The target was PCP, a carrier protein from Streptomyces, and the sequence used may be just one domain of it. The site covered several short helical stretches and the loops between them, mixing exposed backbone, aliphatic side chains and scattered charges.

Target sequence: MDTSTSTGDQELRAQVRDAVAQLLGTAPGEIPDDANLILLGLGSLEVMRLSSRWRRGGFPVDFDSLLSDPTVTGFSRALAEAKARSETTGGAA

Starting antibody Fv: VH: EVQLVQSGAEVKKPGESLRISCKGSGYDFNYHFIEWVRQMPGKGLEWMGDINIRSGYTTYSPSFQGHVTISADKSISTAYLQWSSLKASDTAMYYCARGLKLRRRIFAYWGQGTLVTVSS VL: DIVMTQTPLSLPVTPGEPASISCKSSQSLYFKYVNVNFVTWYLQKPGQSPQLLIYWASKRFSGVPDRFSGSGSGTDFTLKISRVEAEDVGVYYCQNIFTPPFTFGQGTKLEIK

Every structure and outcome here was computed, and none was measured in a lab. Numbering runs sequentially along each chain, without an antibody scheme. Binder residues are marked heavy-chain or light-chain, and unmarked ones belong to the target. Each candidate was built on, and compared with, the best design so far, called the template.

The first candidate carried heavy-chain F33K/Y57E, and predicted binding rose. In CDR-H1, a phenylalanine resting on L24 became a lysine paired with E46. In CDR-H2, a tyrosine that had hydrogen-bonded to R49 became a glutamate forming a salt bridge with it. Matching both target charges plausibly helped, even though heavy-chain R104 gave up its own bridge to E46. This became the template.

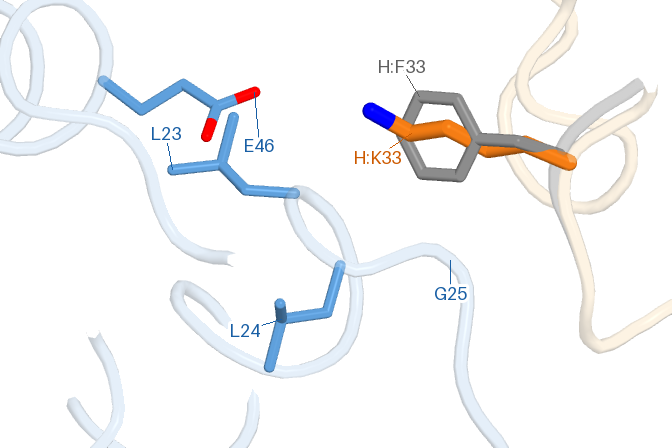
Heavy-chain F33K near L24 and E46, with the old side chain gray, the new one orange and target residues blue. These views use one predicted model apiece and draw its polar contacts as dashes; only those that persist from model to model count as bonds in the text.

Given heavy-chain R103L with light-chain Y33V, the model expected much weaker binding. The CDR-H3 arginine had only grazed L39 and L40, whereas the CDR-L1 tyrosine had hydrogen-bonded to D64 and leaned on L67. Valine has neither that reach nor a hydroxyl, a possible cause, but the candidate had no reliable bound structure to inspect.

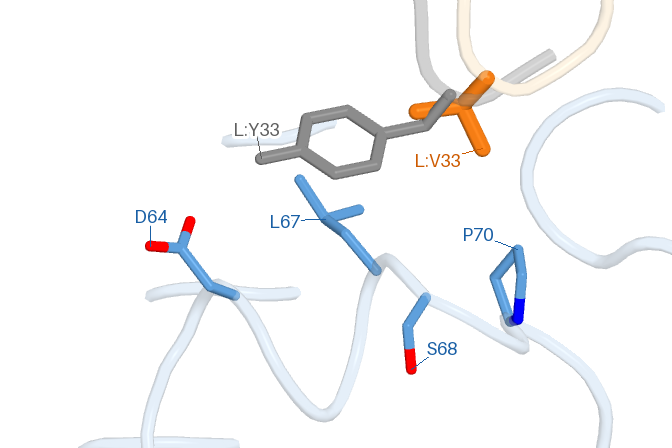
Light-chain Y33V beside target D64 and L67.

For heavy-chain R54W/R104E, binding was predicted to fall sharply. The CDR-H2 arginine had paired with D18 and bonded to the backbone of A21 and T26. The CDR-H3 arginine had made hydrogen bonds along L24, G25 and T26. The model could not place this variant with confidence, perhaps because so many hydrogen-bond donors disappeared at once.

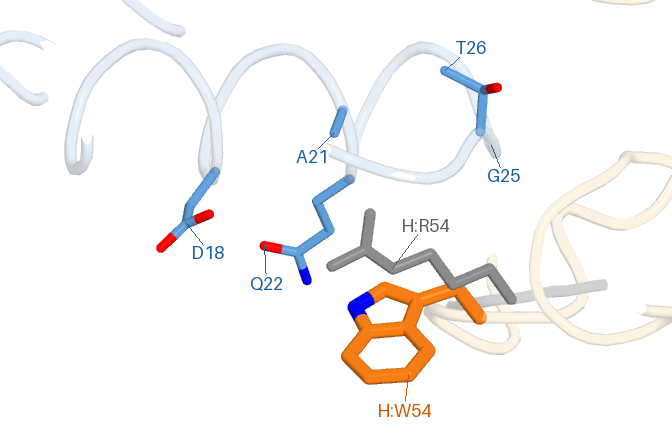
Heavy-chain R54W beside target D18, A21 and T26.

With heavy-chain R54H and light-chain Y33H, modelled affinity dropped steeply. The histidines kept some packing, the first against Q22 and G25 and the second against L67. However, the links to D18, D64 and the backbone of A21 and T26 were gone, suggesting that the shorter side chains could not reach those polar partners.

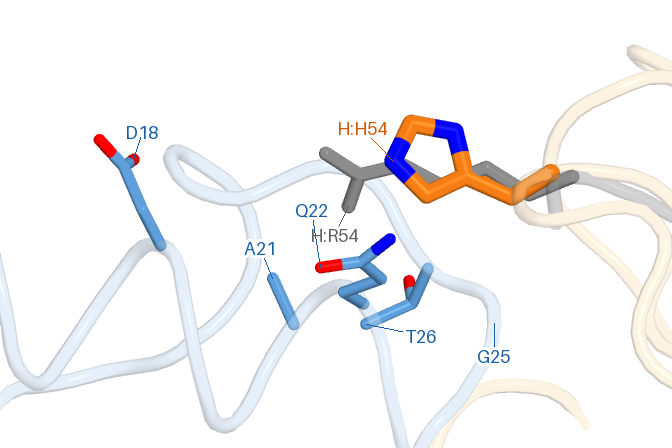
Heavy-chain R54H near target D18, Q22 and G25.

Heavy-chain Y31H/S55A was computed to stabilize binding. The CDR-H1 histidine lay against T26 and A27 as the tyrosine had, and added a hydrogen bond from its backbone to T26. In CDR-H2, alanine settled onto Q22, which serine had hardly reached. Either swap could have made the fit snugger, and both were carried forward.

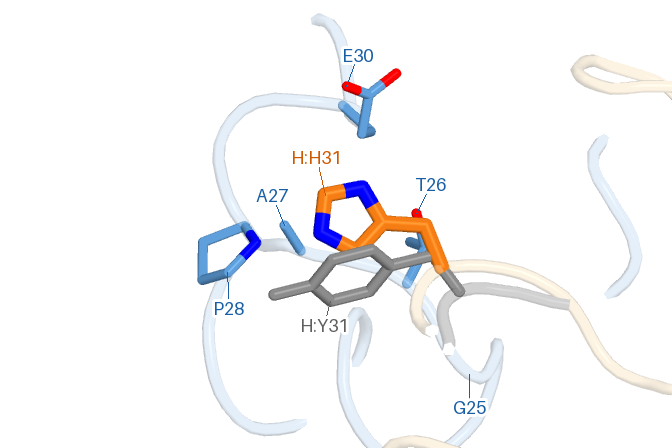
Heavy-chain Y31H next to target T26 and A27.

Heavy-chain R103E was tried with light-chain Y33K/V34P, and binding dropped a long way, per the model. The glutamate stayed at the fringe of L39 and L40, while the proline kept valine's contacts with I38 and L39 and added N36. The lysine traded tyrosine's hold on D64 and L67 for a bond to the S68 backbone. That trade may have been costly, as may the charge reversal in CDR-H3, where heavy-chain R105 lost its bond to I38.

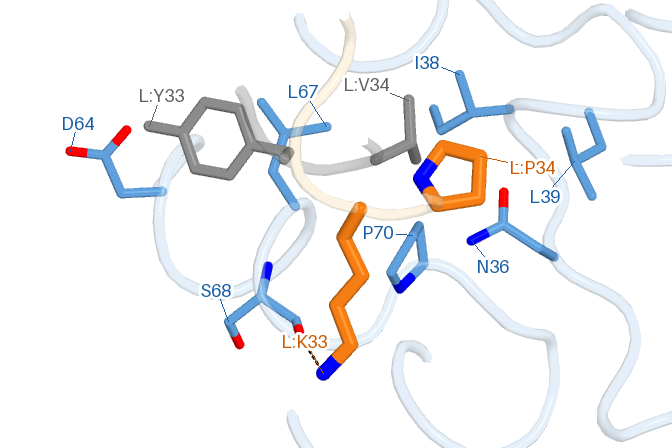
Light-chain Y33K/V34P among target I38, L39, D64 and L67.

Given heavy-chain H31N/N52H plus light-chain W56F, the model expected diminished binding. The new asparagine bonded to the A27 backbone and touched E30, but lacked the ring's packing on T26 and A27. The CDR-H2 histidine shifted a backbone contact from Q22 to L24, and the CDR-L2 phenylalanine still met L39. Heavy-chain H32, R54 and R104 each lost a hydrogen bond to G25 or T26, which probably outweighed the gains.

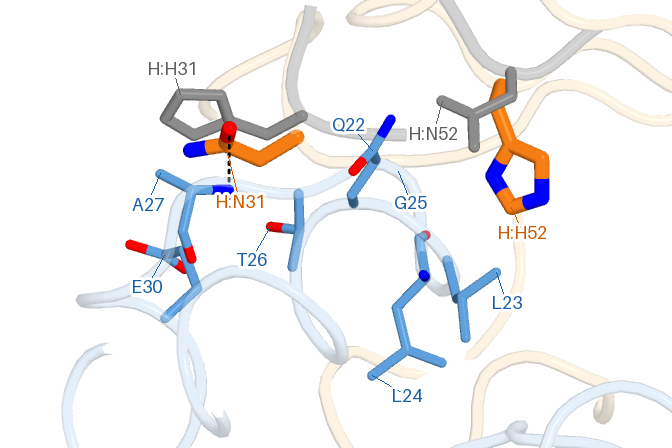
Heavy-chain H31N/N52H around target Q22, L24, T26 and A27.

For heavy-chain D28N/H31Y/K33F, the prediction was weaker binding. Heavy-chain position 28 made no lasting contact either way, and the other swaps restored starting residues. Tyrosine lost the backbone bond to T26, while phenylalanine regained L24 in place of a lysine that only skirted E46 in this template. The recovered hydrophobic contact was apparently too little compensation.

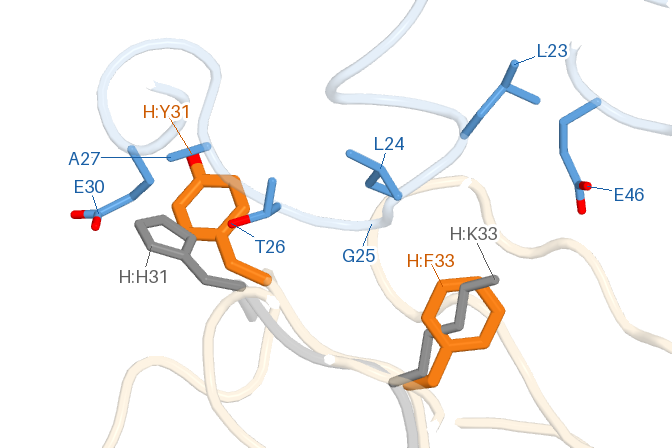
Heavy-chain H31Y/K33F near target L24, T26 and E46.

With heavy-chain N30Y and light-chain F31Q, computed affinity fell. Heavy-chain position 30 merely brushed G25 before and after. The CDR-L1 phenylalanine had nestled against I38, S44 and L67, whereas glutamine only skimmed the first two. A flexible amide was likely a poor cover for this largely greasy patch.

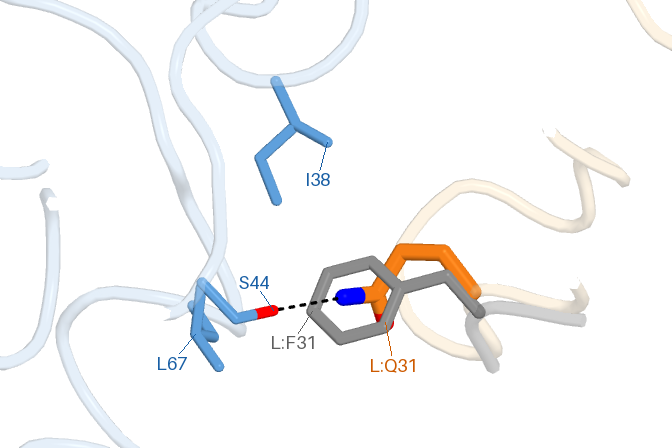
Light-chain F31Q beside target I38, S44 and L67.

Heavy-chain R103M/R105S with light-chain V34Y was predicted to be strongly destabilizing for binding. In the template, heavy-chain R105 had bonded to the I38 backbone and lain against G41, heavy-chain R103 had been peripheral, and the light-chain valine had fitted against I38 and L39. Serine may have been too short or tyrosine too bulky, but no trustworthy complex emerged to settle it.

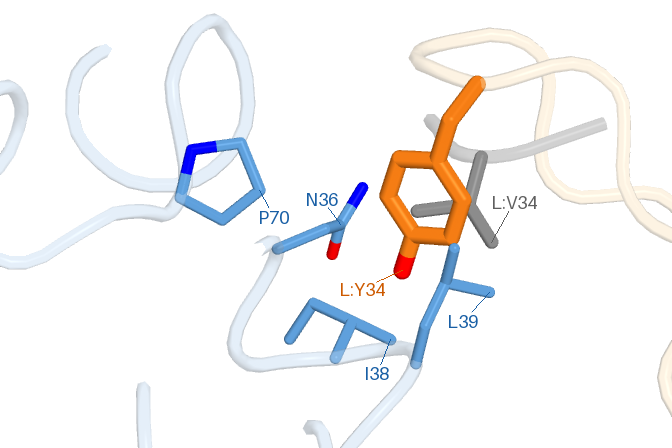
Light-chain V34Y near target N36, I38 and L39.

Heavy-chain H31Y/E57Y came next, and modelled binding declined. The CDR-H2 tyrosine found a hydrogen bond to Q22, where glutamate had no persistent partner in this template. The CDR-H1 tyrosine again kept its packing but lost the backbone bond to T26. This repeated pattern hinted that histidine suited that spot better.

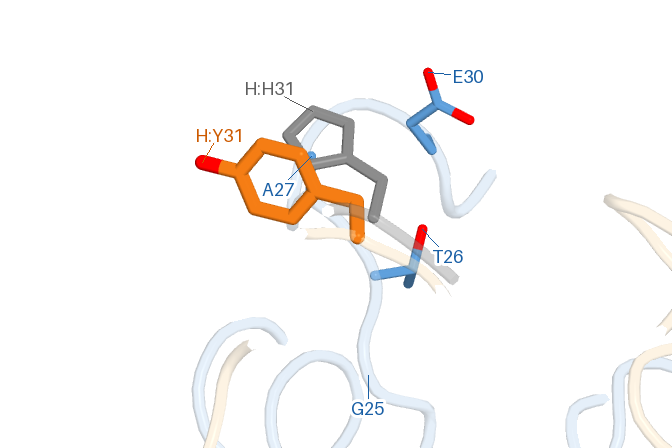
Heavy-chain H31Y beside target T26 and A27.

Given heavy-chain R54W and light-chain Y33Q, expected binding was greatly reduced. Tryptophan touched Q22 but abandoned arginine's contacts with G25 and T26. Glutamine lost the D64 hydrogen bond and scarcely reached L67, which light-chain F31 also released. Both ends of the site seemed to loosen together.

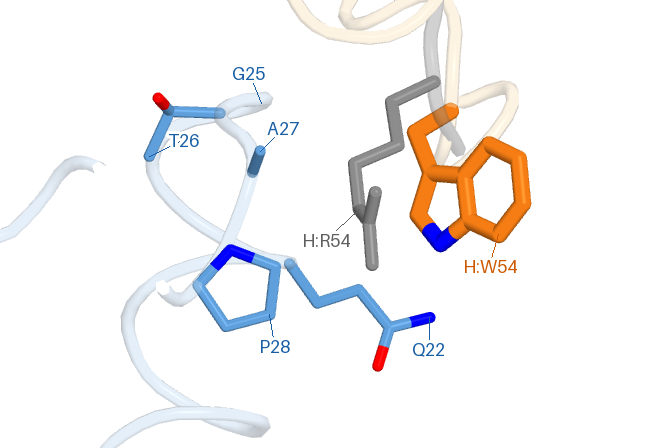
Heavy-chain R54W near target Q22, G25 and T26.

For heavy-chain H31L with light-chain V34M/F38D, the model expected a large fall in binding. The swaps replaced the histidine on T26 and A27, the compact valine on I38 and L39, and a phenylalanine at the edge of I38. A carboxylate beside that hydrophobic patch could be costly to desolvate, though the binding geometry was too uncertain to check.

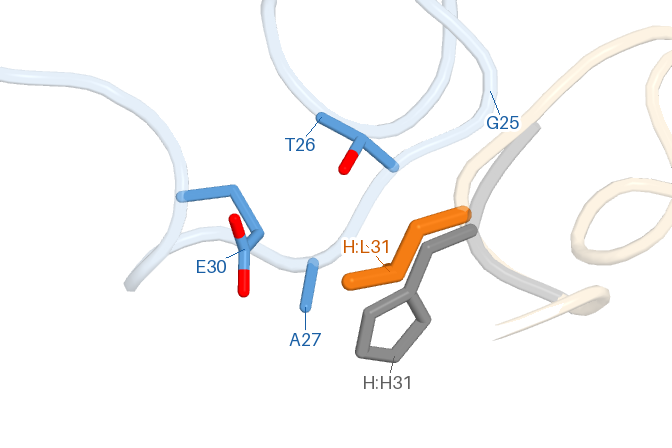
Heavy-chain H31L, laid onto the template's pose, beside target T26 and A27.

With heavy-chain N30Y/R54Y/L102R, predicted affinity rose. Heavy-chain Y54 gave up arginine's bond to the T26 backbone but spread across A21 and Q22 as well as G25 and T26. Glycine leaves room for a flat ring to lie close to the backbone, which may explain the gain. Heavy-chain Y30 still only brushed G25, and heavy-chain R102 lost leucine's packing on L40, so their contacts offered no clear benefit. All three swaps entered the template, in which heavy-chain H31 no longer bonded to T26.

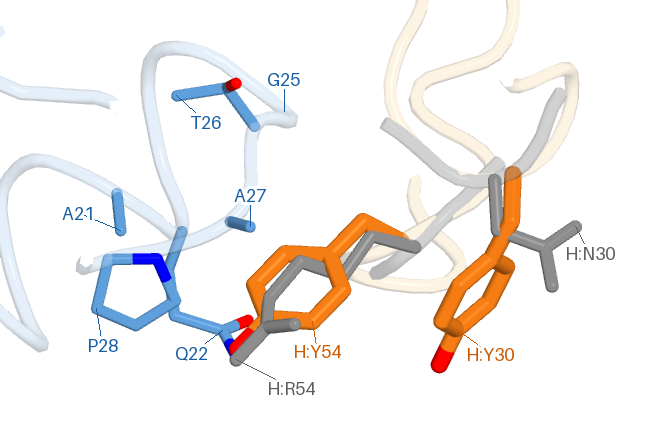
Heavy-chain N30Y/R54Y around target A21, Q22, G25 and T26.

Heavy-chain E57F/R103D was tried, and binding dropped heavily, per the model. The glutamate had sat loosely near R49, while the arginine had by now come to rest on L39. Aspartate lacks arginine's long aliphatic stem and reverses its charge, either of which might matter. The variant could not be positioned reliably, leaving its new contacts unknown.

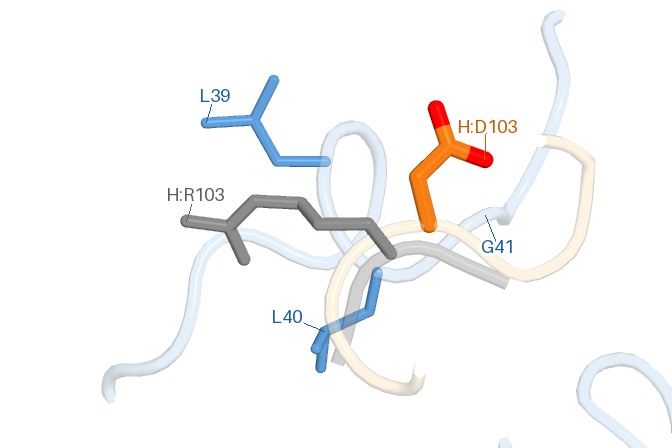
Heavy-chain R103D beside target L39, L40 and G41.

Given heavy-chain R105S and light-chain T99F, the model expected far poorer binding. The CDR-L3 position touched L45 as either threonine or phenylalanine. Serine, however, lost both the bond to the I38 backbone and the contact with G41. The missing reach of arginine was the likelier cause, although a penalty from the larger ring could not be excluded.

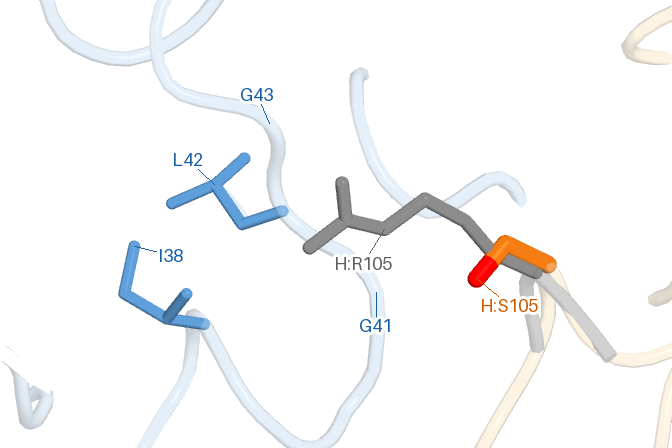
Heavy-chain R105S near target I38 and G41.

For heavy-chain N52I/Y54R, binding was expected to fall. Asparagine had hydrogen-bonded to the backbone of Q22 and L23, which an isoleucine side chain cannot do. Arginine recovered the T26 backbone bond but covered less than the tyrosine, leaving A21 and Q22. Heavy-chain K33 also lost L23 and E46, so the disturbance appeared to spread into CDR-H1.

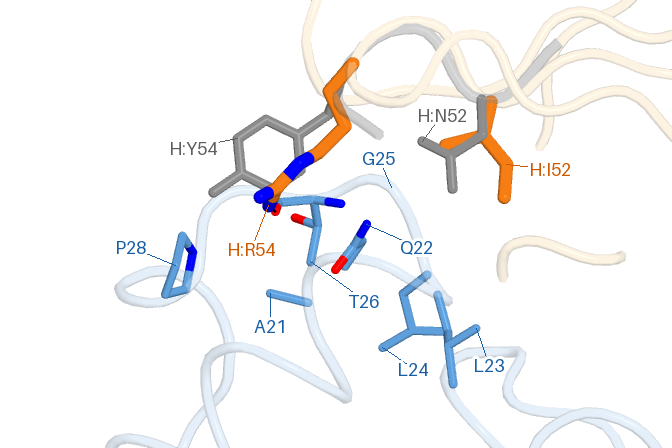
Heavy-chain N52I/Y54R among target A21, Q22, L23 and T26.

With heavy-chain K33I/R102Y, modelled affinity went down. The CDR-H3 tyrosine gained hydrogen bonds to E30 and packing on L40, where arginine had made little contact. Isoleucine only grazed L24, forfeiting lysine's salt bridge with E46 and its bond to the L23 backbone. Those losses, along with looser contacts from heavy-chain R104 to T26 and heavy-chain R105 to G41, presumably counted for more.

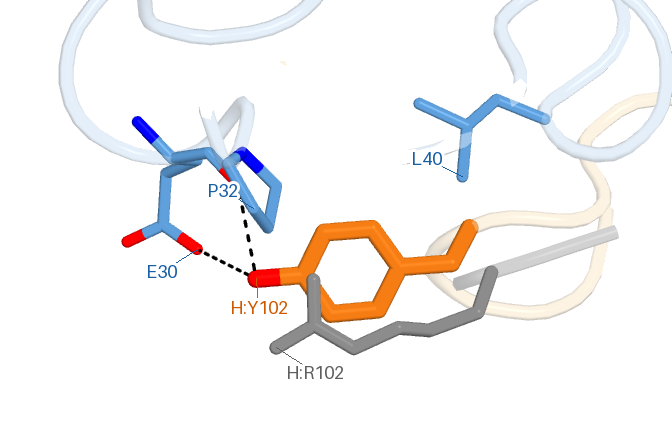
Heavy-chain R102Y beside target E30, P32 and L40.

The best design overall was therefore the candidate that added heavy-chain N30Y/R54Y/L102R. In full it carried heavy-chain N30Y/Y31H/F33K/R54Y/S55A/Y57E/L102R with an unchanged light chain, and it was predicted to bind far better than the starting Fv, with a confidently modelled interface.

Final sequence: VH: EVQLVQSGAEVKKPGESLRISCKGSGYDFYHHKIEWVRQMPGKGLEWMGDINIYAGETTYSPSFQGHVTISADKSISTAYLQWSSLKASDTAMYYCARGLKRRRRIFAYWGQGTLVTVSS VL: DIVMTQTPLSLPVTPGEPASISCKSSQSLYFKYVNVNFVTWYLQKPGQSPQLLIYWASKRFSGVPDRFSGSGSGTDFTLKISRVEAEDVGVYYCQNIFTPPFTFGQGTKLEIK

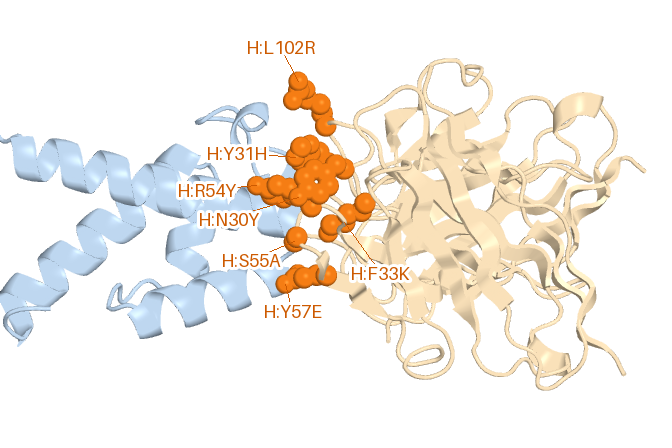
The whole final complex, with the target pale blue, the binder pale orange and side chains that differ from the start as orange spheres.

Since every candidate combined swaps, the preferences of single positions remained inferences. Along the target's A21 to A27 stretch, the predictions favored close packing plus donors for exposed backbone. That meant rings at heavy-chain H31 and Y54, a small heavy-chain A55, an amide at heavy-chain N52, and heavy-chain K33 reaching both L23 and E46. In CDR-H3 they favored long, basic side chains: heavy-chain K101 opposite E30, heavy-chain R103 on L39, heavy-chain R104 spanning T26 and L40, and heavy-chain R105 at the I38 backbone.

Over I38, L39 and L67, the predictions favored hydrophobic cover from light-chain F31, V34 and W56, with light-chain Y33 supplying both a ring for L67 and a hydrogen bond to D64. They disfavored candidates that replaced that tyrosine, removed arginines from heavy-chain positions 103 to 105, put polar groups in place of the light-chain phenylalanines by I38, or made heavy-chain positions 33 and 52 hydrophobic.